A tryptophan on a surface strand is the most distinctive feature of this site: in the starting model it touches five binder residues. Its neighbours are a glycine, a methionine and a phenylalanine, and a helix alongside carries glutamates and an arginine. The target is a chalcone isomerase domain-containing protein from a Gammaproteobacteria bacterium, and the binder is a nanobody. Every structure and every verdict on binding below was computed, not measured; whether any of these designs binds is unknown.

Target sequence: MRALCGALLLVLSNLASADLTQAGAGTARWGMFKVYDAQFFTEANISLEQALSEQTPARLELCYVRSLSVENFIEGALRALPKRLTIDLQHAVDRLHVAYQPVRQGDCYHLDYKPEQGTALILNGKTLVHIDTPGFKALYFGIWLGDQPLSAVLKRNLSAGLKP

Starting nanobody sequence: QVQLVESGGGLVQAGGSLRLSCAASGYTDSIYIMGWFRQAPGKEREGVAAMSWSGVSALYADSVKGRFTISRDKGKNTVYLQMDSLKPEDTATYYCAATLDRRDLGSYTQWGQGTQVTVSS

Backbone model:
């Protein structure tokens, strides 16, 4: 009985990691200046609502074309995040924001969500922090893809391959 | 419902300095990014510098980085452009502008009338 349960879990784990496809890509601007190119990856043939659920893996890749400070990242995130958060979500946001490092042109950040593991913040392949607080994925990916995104144009471009 | 007025333009020799001011009035709480633009005769208007209304973030065009500094006075609705090491190619009419839509930070809908900067060699 124990061997059959172990084999099934391994099979499910492998299938989940194999299914990401690019849903869209776009450019982020701040004022008159280009800041980064973005790409969004998730499961094929799903809606944006499904892509933001905690059952669905997702990855947001941001590759910068200019140097930015930690204060720039935090200011941008706070503009799109809700002003009031639960205590647990506020602590999660604070942990992620403390982990930010400045970037130079050519540096890439990833947000990488895996079901039941949570969200990793990754800079140039190095994991800086891992957040597994319930609701954090939809909240933080919501900066780009939520109801009140940083940029309506960027949201449209990042989600262009998703189902209506 | 936001009005912008530039001042501080003038004639200066190459290598010199000028400080431009942009005074904002009206519903200034609606401002997200203040920008400085310039336009030389026969050229397209180009972005020079921008800063968030909070004062936290500032970005510059490569052609002015290290020579120009955008800032704002805390507690005042005024943004400054300090221009050092001026070159003849900096000669232009300088405009300040504001974005008022948090979801479109590239759409500058409020503009000043402009102030002339002339850099002689």
């Amino acid at each position: 009985m124990r061997a059959l349960c172990g084999a099934l879990l391994l099979v499910l784990s492998n299938l989940a990691s194999a299914d990401l496809t690019q849903a869209g890509a776009g450019t982020a601007r701040w004022g008159m200046f280009k800041v980064y190119d973005a790409q969004f990856f998730t499961e094929a043939n799903i809606s944006l609502e499904q892509a933001l659920s905690e059952q669905t893996p997702a990855r947001l890749e941001l590759c910068y074309v200019r140097s930015l400070s930690v204060e720039n990242f935090i200011e941008g995130a706070l503009r799109a995040l809700p002003k009031r958060l639960t205590i647990d979500l506020q602590h999660a946001v604070d942990r992620l924001h403390v982990a930010y490092q400045p970037v130079r042109q050519g540096d890439c950040y990833h947000l990488d969500y895996k079901p039941e593991q949570g969200t990793a913040l990754i800079l140039n392949g190095k994991t800086l922090v891992h957040i597994d607080t319930p609701g954090f994925k939809a909240l933080y990916f919501g900066i780009w893809l939520g109801d009140q995104p940083l940029s309506a144009v960027l949201k449209r471009n990042l989600s262009a391959g998703l189902k209506p | 419902q936001v009005q912008l007025v530039e001042s501080g333009g003038g004639l200066v020799q190459a290598g010199g300095s000028l400080r431009l001011s942009c005074a904002a009035s009206g519903y200034t709480d609606s401002i997200y990014i203040m920008g400085w633009f310039r336009q030389a005769p026969g050229k397209e208007r180009e972005g020079v510098a921008a800063m968030s209304w909070s004062g936290v973030s500032a970005l510059y065009a490569d052609s002015v980085k290290g020579r120009f500094t955008i800032s704002r006075d805390k507690g005042k609705n005024t943004v400054y452009l300090q221009m050092d090491s001026l070159k003849p190619e900096d000669t232009a009419t300088y405009y300040c502008a504001a974005t008022l839509d948090r979801r479109d930070l590239g759409s500058y809908t409020q503009w000043g009338q402009g102030t002339q900067v002339t850099v002689s060699s």

Residues are numbered sequentially along each chain, not by an antibody scheme. The tryptophan is target Trp30, flanked by Gly31, Met32 and Phe33; the helix includes Asn72, Glu75 and Arg79. In the starting model, CDR1 and CDR2 covered the strand and reached the helix, while CDR3 lay along Gly31, Arg79 and the loop at Gln148 and Pro149. Each round was compared with the running best, which changed only when a round improved on it.

### Round 1: position 52

The replacement was phenylalanine in place of Ser52, in CDR2. It was predicted to be strongly damaging, and the starting design remained the running best. Ser52 had rested on target Trp30 and hydrogen-bonded to Glu75. Phe52 still touched Trp30, and also Glu75 and Arg79, but the hydrogen bond was gone, and neighbouring Ala50 lost Trp30 and Met32. A likely reason is that a large, nonpolar side chain cannot replace serine's hydrogen bond to an acid.

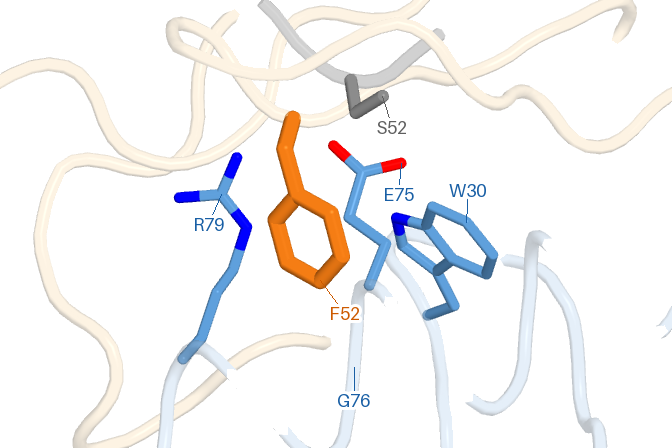
Phenylalanine (orange) in place of Ser52 (gray), with target residues Trp30, Glu75, Gly76 and Arg79 in blue. These views use one predicted model apiece and draw its polar contacts as dashes; the description keeps to bonds found in a majority of the models.

### Round 2: positions 50, 102 and 108

Glutamate in place of Ala50 (CDR2) was combined with tryptophan in place of Arg102 and glycine in place of Tyr108 (both CDR3). The calculation strongly disfavored the set, so the running best stood. Arg102 had hydrogen-bonded to Gln148 and to the backbones of Arg79, Gln148 and Pro149; Trp102 only lay against Arg79. Gly108 lost Tyr108's contact with Gly31. Glu50 did gain a hydrogen bond to the backbone of Met32. The lost polar and aromatic contacts may explain the result, but the three replacements cannot be separated.

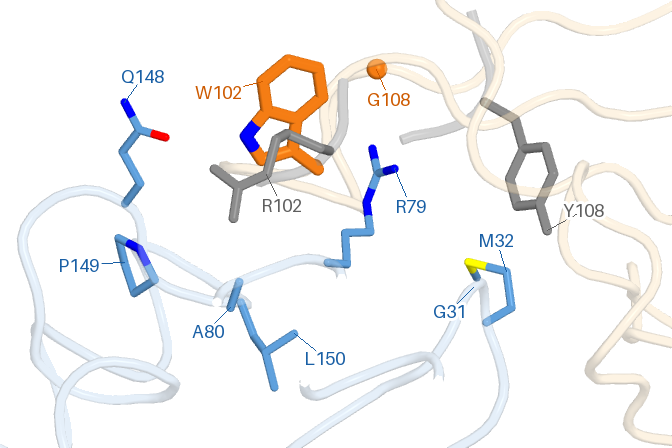
Tryptophan in place of Arg102 and glycine in place of Tyr108, with target residues Gly31, Met32, Arg79, Ala80, Gln148, Pro149 and Leu150.

### Round 3: position 103

Glycine in place of Arg103, in CDR3, was computed to be favorable and became the running best. Arg103 had hydrogen-bonded to target Gln148, and Gly103 made no steady contact. Elsewhere, Tyr32 gained a hydrogen bond to Trp30, Asp101 a salt bridge with Arg79, and Asp104 a hydrogen bond to Ser151. Perhaps losing a bulky charged side chain let the neighbouring residues settle better.

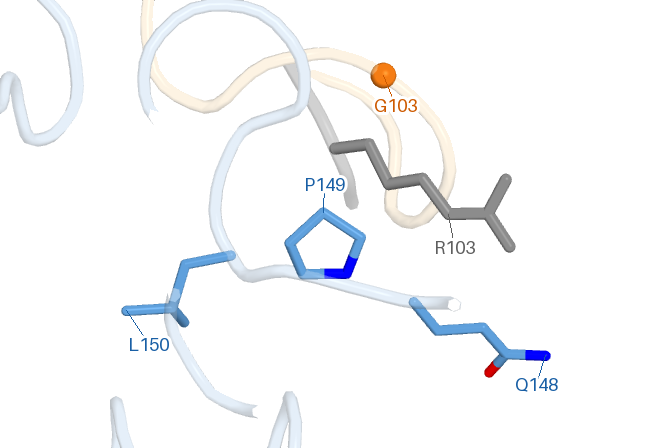
Glycine in place of Arg103, with target residues Gln148, Pro149 and Leu150.

### Round 4: positions 52, 59 and 105

Three replacements came together: arginine in place of Ser52, valine in place of Leu59 (both CDR2) and asparagine in place of Leu105 (CDR3). Predicted affinity fell sharply, and the round 3 design was kept. Arg52 held Trp30 but not the hydrogen bond to Glu75. Val59 still covered Trp30 and Phe33. Leu105 had touched Leu150 and shared a backbone hydrogen bond with Gly31; Asn105 kept neither. Polar asparagine is a poor match for Leu150, though the blame cannot be assigned within the set.

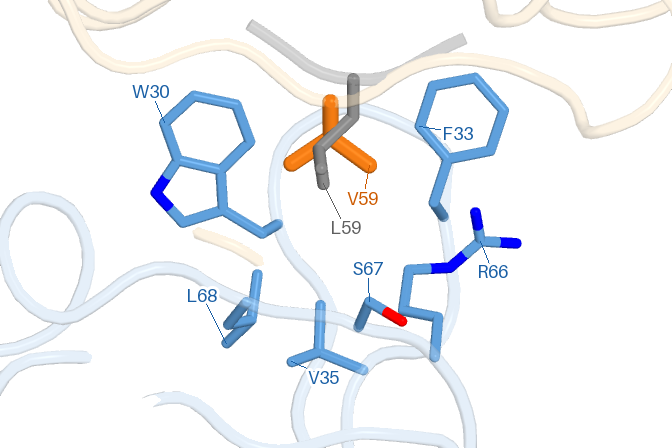
Valine in place of Leu59, with target residues Trp30, Phe33, Val35, Arg66, Ser67 and Leu68.

### Round 5: positions 52, 101 and 105

Valine in place of Ser52 was joined by two CDR3 replacements, tyrosine in place of Asp101 and tryptophan in place of Leu105. The set was expected to hurt badly, leaving the running best unchanged. The model did not settle on a reliable arrangement, so the new contacts cannot be read. At risk were Ser52's hydrogen bond to Glu75, Asp101's salt bridge with Arg79 and Leu105's contacts with Gly31 and Leu150. Neither valine nor tyrosine can supply the negative charge or the serine hydroxyl that were removed.

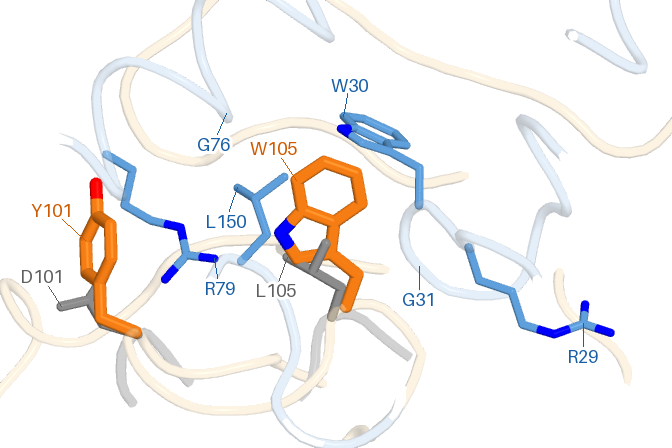
Tryptophan in place of Leu105 and tyrosine in place of Asp101, with target residues Arg29, Trp30, Gly31, Gly76, Arg79 and Leu150.

### Round 6: positions 57, 106 and 108

This round placed threonine in place of Ser57 (CDR2), alanine in place of Gly106 and phenylalanine in place of Tyr108 (both CDR3). Together they were predicted to be advantageous, and the triple replacement became the running best. Thr57 kept the hydrogen bonds to Asn72 and Glu75 and added contact with Asn72. Ala106 now touched Arg29, while Phe108 held Gly31 and Met32 as tyrosine had. Asp104 lost its hydrogen bond to Ser151. Small gains in nonpolar surface are a plausible cause, with no single replacement earning the credit.

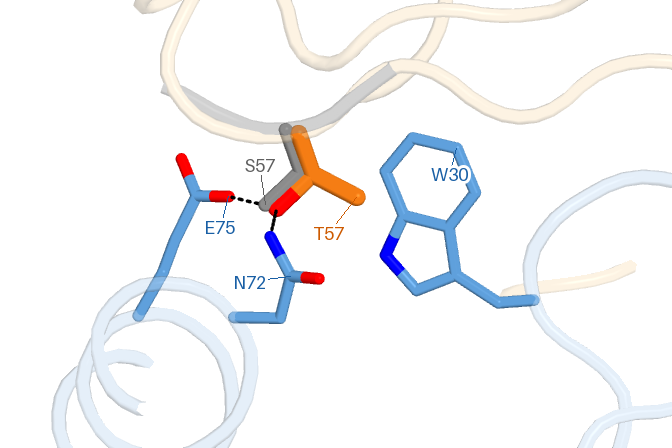
Threonine in place of Ser57, with target residues Trp30, Asn72 and Glu75.

### Round 7: positions 59 and 102

Valine in place of Leu59 was paired with leucine in place of Arg102. The pair was computed to be strongly unfavorable, and the round 6 design carried on. Val59 kept Trp30, Phe33 and Arg66. Arg102, however, had hydrogen-bonded to the backbone of Arg79, and Leu102 instead met Trp30 and Tyr36 as the whole binder shifted. Thr57 lost its hydrogen bond to Glu75, and Val56 its contact there. Uncharged leucine could not replace arginine's polar contact, which may have favored the shift.

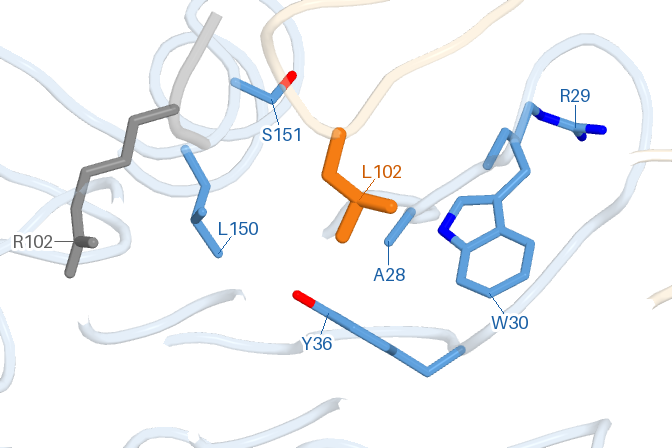
Leucine in place of Arg102, the old binder laid onto the new pose, with target residues Ala28, Arg29, Trp30, Tyr36, Leu150 and Ser151.

### Round 8: position 52

Arginine in place of Ser52 was tried alone. It was predicted to be severely damaging, so the running best did not change. Arg52 stayed on Trp30 and hydrogen-bonded to the backbone of Asn72, but the hydrogen bonds from positions 52 and 54 to Glu75 both disappeared, as did Val56's contact with that residue. Opposite charge alone did not secure Glu75; arginine's size probably disturbed the close fit around it.

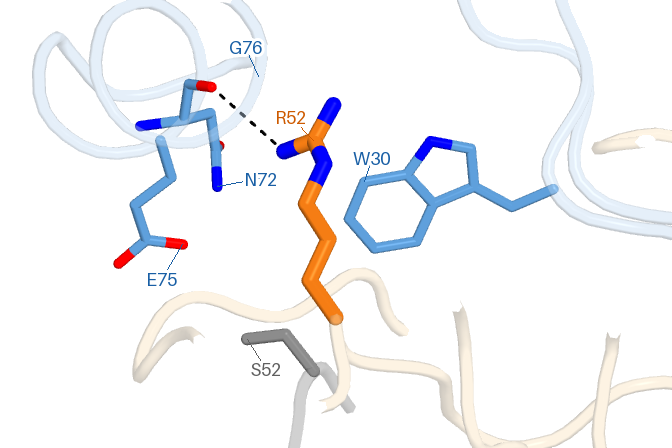
Arginine in place of Ser52, with target residues Trp30, Asn72, Glu75 and Gly76.

### Round 9: positions 33 and 104

Tryptophan in place of Ile33 (CDR1) came with glutamine in place of Asp104 (CDR3). The calculation disfavored the pair by a wide margin, and the running best held. Trp33 touched the same Trp30 and Gly31 as isoleucine had, and position 104 had little contact before and none after. Around them, Ser52 lost Trp30, Leu59 lost Arg66, and Asp101 lost its backbone hydrogen bond to Arg79. Tryptophan's extra bulk may have pushed these neighbours away.

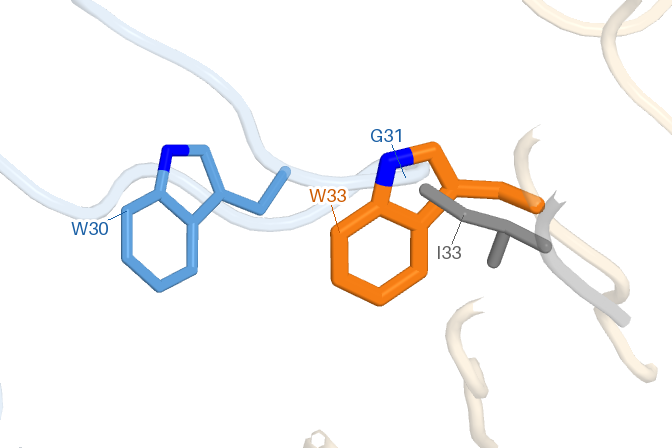
Tryptophan in place of Ile33, with target residues Trp30 and Gly31.

### Round 10: positions 103 and 109

Histidine in place of Gly103 was combined with valine in place of Thr109, near the end of CDR3. Predicted affinity rose, and this design became the running best. Gly103 had only grazed the target. His103 hydrogen-bonded to Gln148 and to the backbone of Pro149, lay against both residues, and shared a backbone hydrogen bond with Ala152. Position 109 had no steady contact before or after. Histidine, both polar and aromatic, probably suits this loop, though valine's share was not isolated.

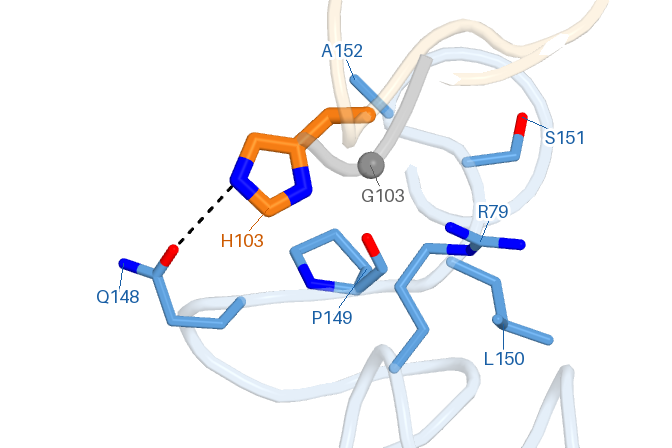
Histidine in place of Gly103, with target residues Arg79, Gln148, Pro149, Leu150, Ser151 and Ala152.

### Round 11: positions 50, 59 and 102

Leucine in place of Ala50, glutamate in place of Leu59 and phenylalanine in place of Arg102 were introduced together. They were expected to hurt severely, and the round 10 design stayed in front. No dependable arrangement emerged, so only the old contacts can be described: Ala50 on Met32; Leu59 on Trp30, Phe33 and Leu68; and Arg102 hydrogen-bonded to Gln148 and the backbone of Arg79. A charged glutamate would sit poorly among the nonpolar residues around position 59, one possible reason among three changes.

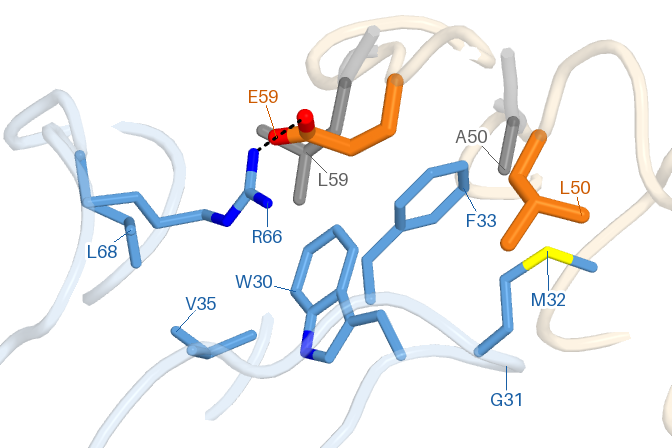
Glutamate in place of Leu59 and leucine in place of Ala50, with target residues Trp30, Gly31, Met32, Phe33, Val35, Arg66 and Leu68.

### Round 12: position 108

Tyrosine in place of Phe108 was a single replacement. It was computed to be unfavorable, and phenylalanine was retained. Phe108 had touched Gly31 and Met32; Tyr108 kept only Gly31. Leu59 also lost Leu68, and Arg102 its hydrogen bond to the backbone of Arg79. The added hydroxyl is probably less at ease beside nonpolar Met32.

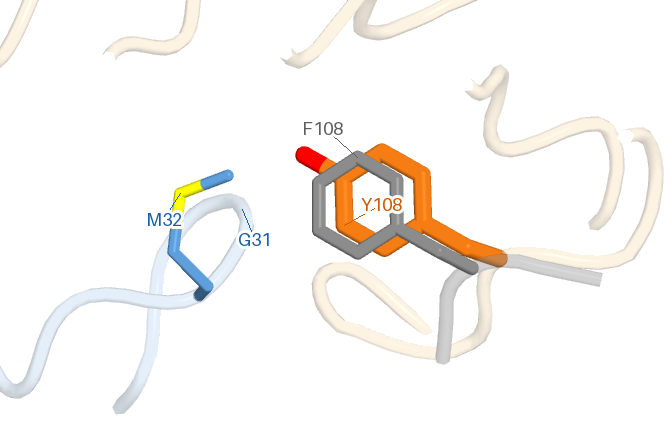
Tyrosine in place of Phe108, with target residues Gly31 and Met32.

### Round 13: positions 56, 102 and 107

Isoleucine in place of Val56 (CDR2) joined lysine in place of Arg102 and lysine in place of Ser107 (both CDR3). The set was predicted to be tolerated, with essentially no change, so the running best remained. Ile56 added Glu71 to the existing contact with Glu75. Lys102 lost the side-chain hydrogen bonds to Gln148 and the backbone of Arg79, though its own backbone bonded to Arg79. Lys107 made no steady contact. Gains and losses may simply have balanced.

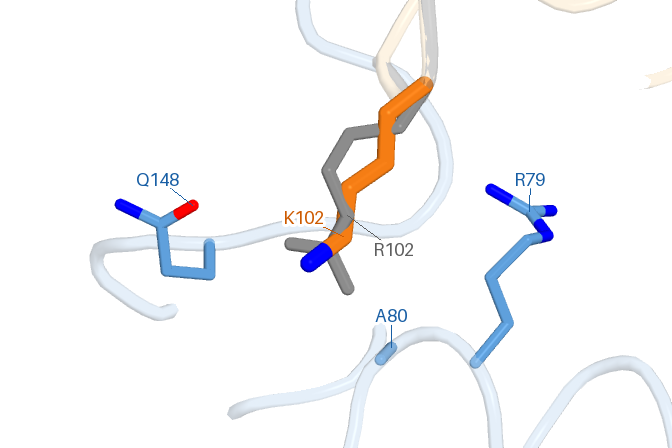
Lysine in place of Arg102, with target residues Arg79, Ala80 and Gln148.

### Round 14: positions 33, 106 and 108

Valine in place of Ile33, valine in place of Ala106 and aspartate in place of Phe108 formed the next set. Predicted affinity dropped heavily, and the running best was kept. Val33 held Trp30 but not Gly31, Val106 lost Arg29, and Asp108 lost both Gly31 and Met32. His103 also lost its contacts with Gln148. A charged aspartate is a poor replacement for an aromatic ring beside Met32, and is a likely contributor.

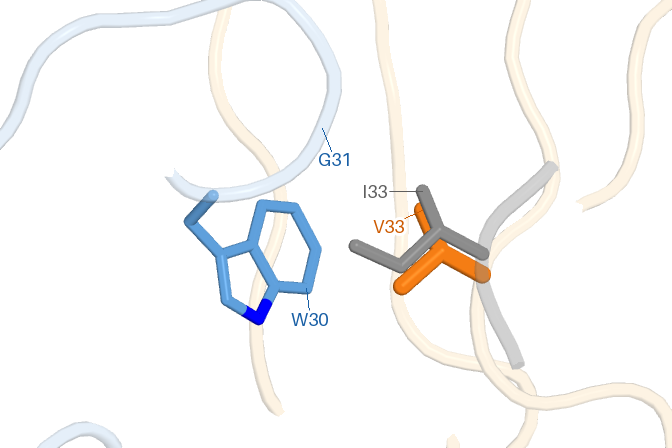
Valine in place of Ile33, with target residues Trp30 and Gly31.

### Round 15: positions 54 and 106

Glutamate in place of Ser54 (CDR2) was paired with leucine in place of Ala106. The pair was disfavored by the calculation, so the round 10 design continued. Ser54 had hydrogen-bonded to Glu75, whereas Glu54 hardly met it. Leu106 still touched Arg29. His103 lost its hydrogen bond to the backbone of Pro149, and Leu59 lost Leu68. Two like-charged glutamates would be expected to repel, although leucine's effect was not tested separately.

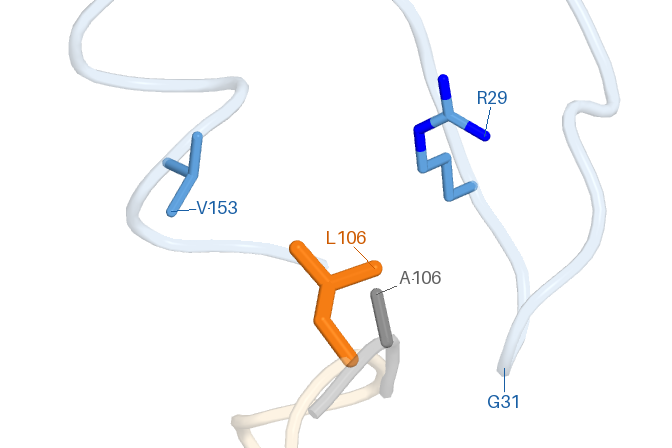
Leucine in place of Ala106, with target residues Arg29, Gly31 and Val153.

### Round 16: positions 33 and 102

Valine in place of Ile33 was combined with proline in place of Arg102. The calculation found the pair neutral, and the running best was not replaced. Val33 kept Trp30 and lost Gly31. Pro102 made none of arginine's hydrogen bonds and only skirted Arg79, Pro149 and Leu150, while His103 lost its packing against Pro149. The contacts alone do not explain why so much could be lost at so little predicted cost.

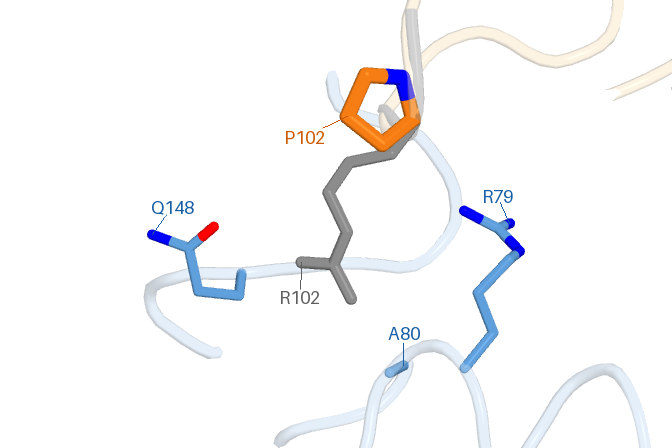
Proline in place of Arg102, with target residues Arg79, Ala80 and Gln148.

### Round 17: positions 32, 33 and 108

Leucine in place of Tyr32 (CDR1), valine in place of Ile33 and tyrosine in place of Phe108 were tested as a set. It was predicted to be damaging, and the running best stood. Tyr32 had made only slight contact with Arg79, and Leu32 made none. Val33 again kept Trp30 alone. Tyr108 this time held both Gly31 and Met32, but Leu59 lost Leu68 and Ala106 lost Arg29. The extra hydroxyl at position 108, unfavorable by itself in round 12, may have contributed; leucine's part remains open.

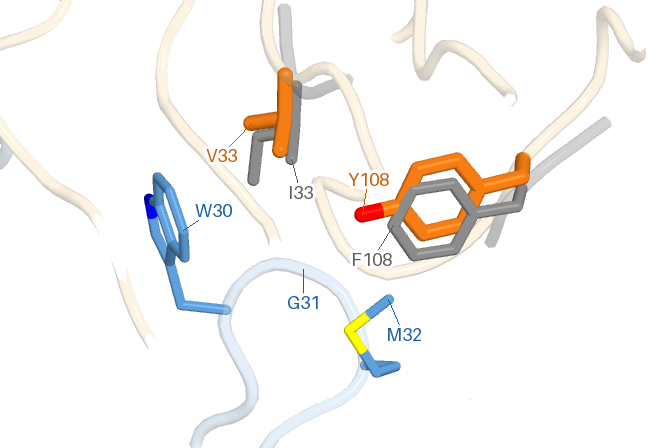
Tyrosine in place of Phe108 and valine in place of Ile33, with target residues Trp30, Gly31 and Met32.

### The final design

The best design overall was the one from round 10, predicted to be far better than the start. It carries Thr57, His103, Ala106, Phe108 and Val109.

Final nanobody sequence: QVQLVESGGGLVQAGGSLRLSCAASGYTDSIYIMGWFRQAPGKEREGVAAMSWSGVTALYADSVKGRFTISRDKGKNTVYLQMDSLKPEDTATYYCAATLDRHDLASFVQWGQGTQVTVSS

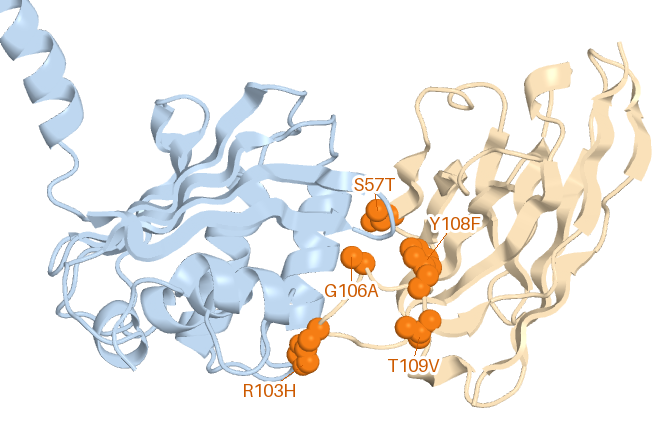
The whole final complex, target pale blue and binder pale orange, with the side chains that differ from the start as orange spheres.

### What this target wants from a binder

The predictions favor a small, polar CDR2 surface facing Glu75. Serine at 52 is the clearest case: phenylalanine and arginine were each strongly unfavorable alone. Serine at 54 and threonine at 57 also hydrogen-bond to Glu75, though glutamate at 54 and threonine at 57 were tested only in company.

Around Trp30, Met32 and Phe33, nonpolar side chains are favored. Phenylalanine at 108 is better supported than tyrosine, and aspartate there belonged to a strongly disfavored set. Leucine at 59 spans Trp30, Phe33 and Leu68; its replacements appeared only in failing combinations, so its importance is likely but not isolated. At 33, isoleucine or valine appears acceptable, while tryptophan came with a steep predicted loss.

At the Gln148 and Pro149 loop, histidine at 103 is the favored choice, after glycine had already improved on arginine. Position 102 is less clear: lysine and proline were tolerated within sets, while leucine, tryptophan and phenylalanine appeared only in strongly disfavored ones. Overall, the predictions advise against bulk at 52, a negative charge near Glu75, and charged groups against the nonpolar strand.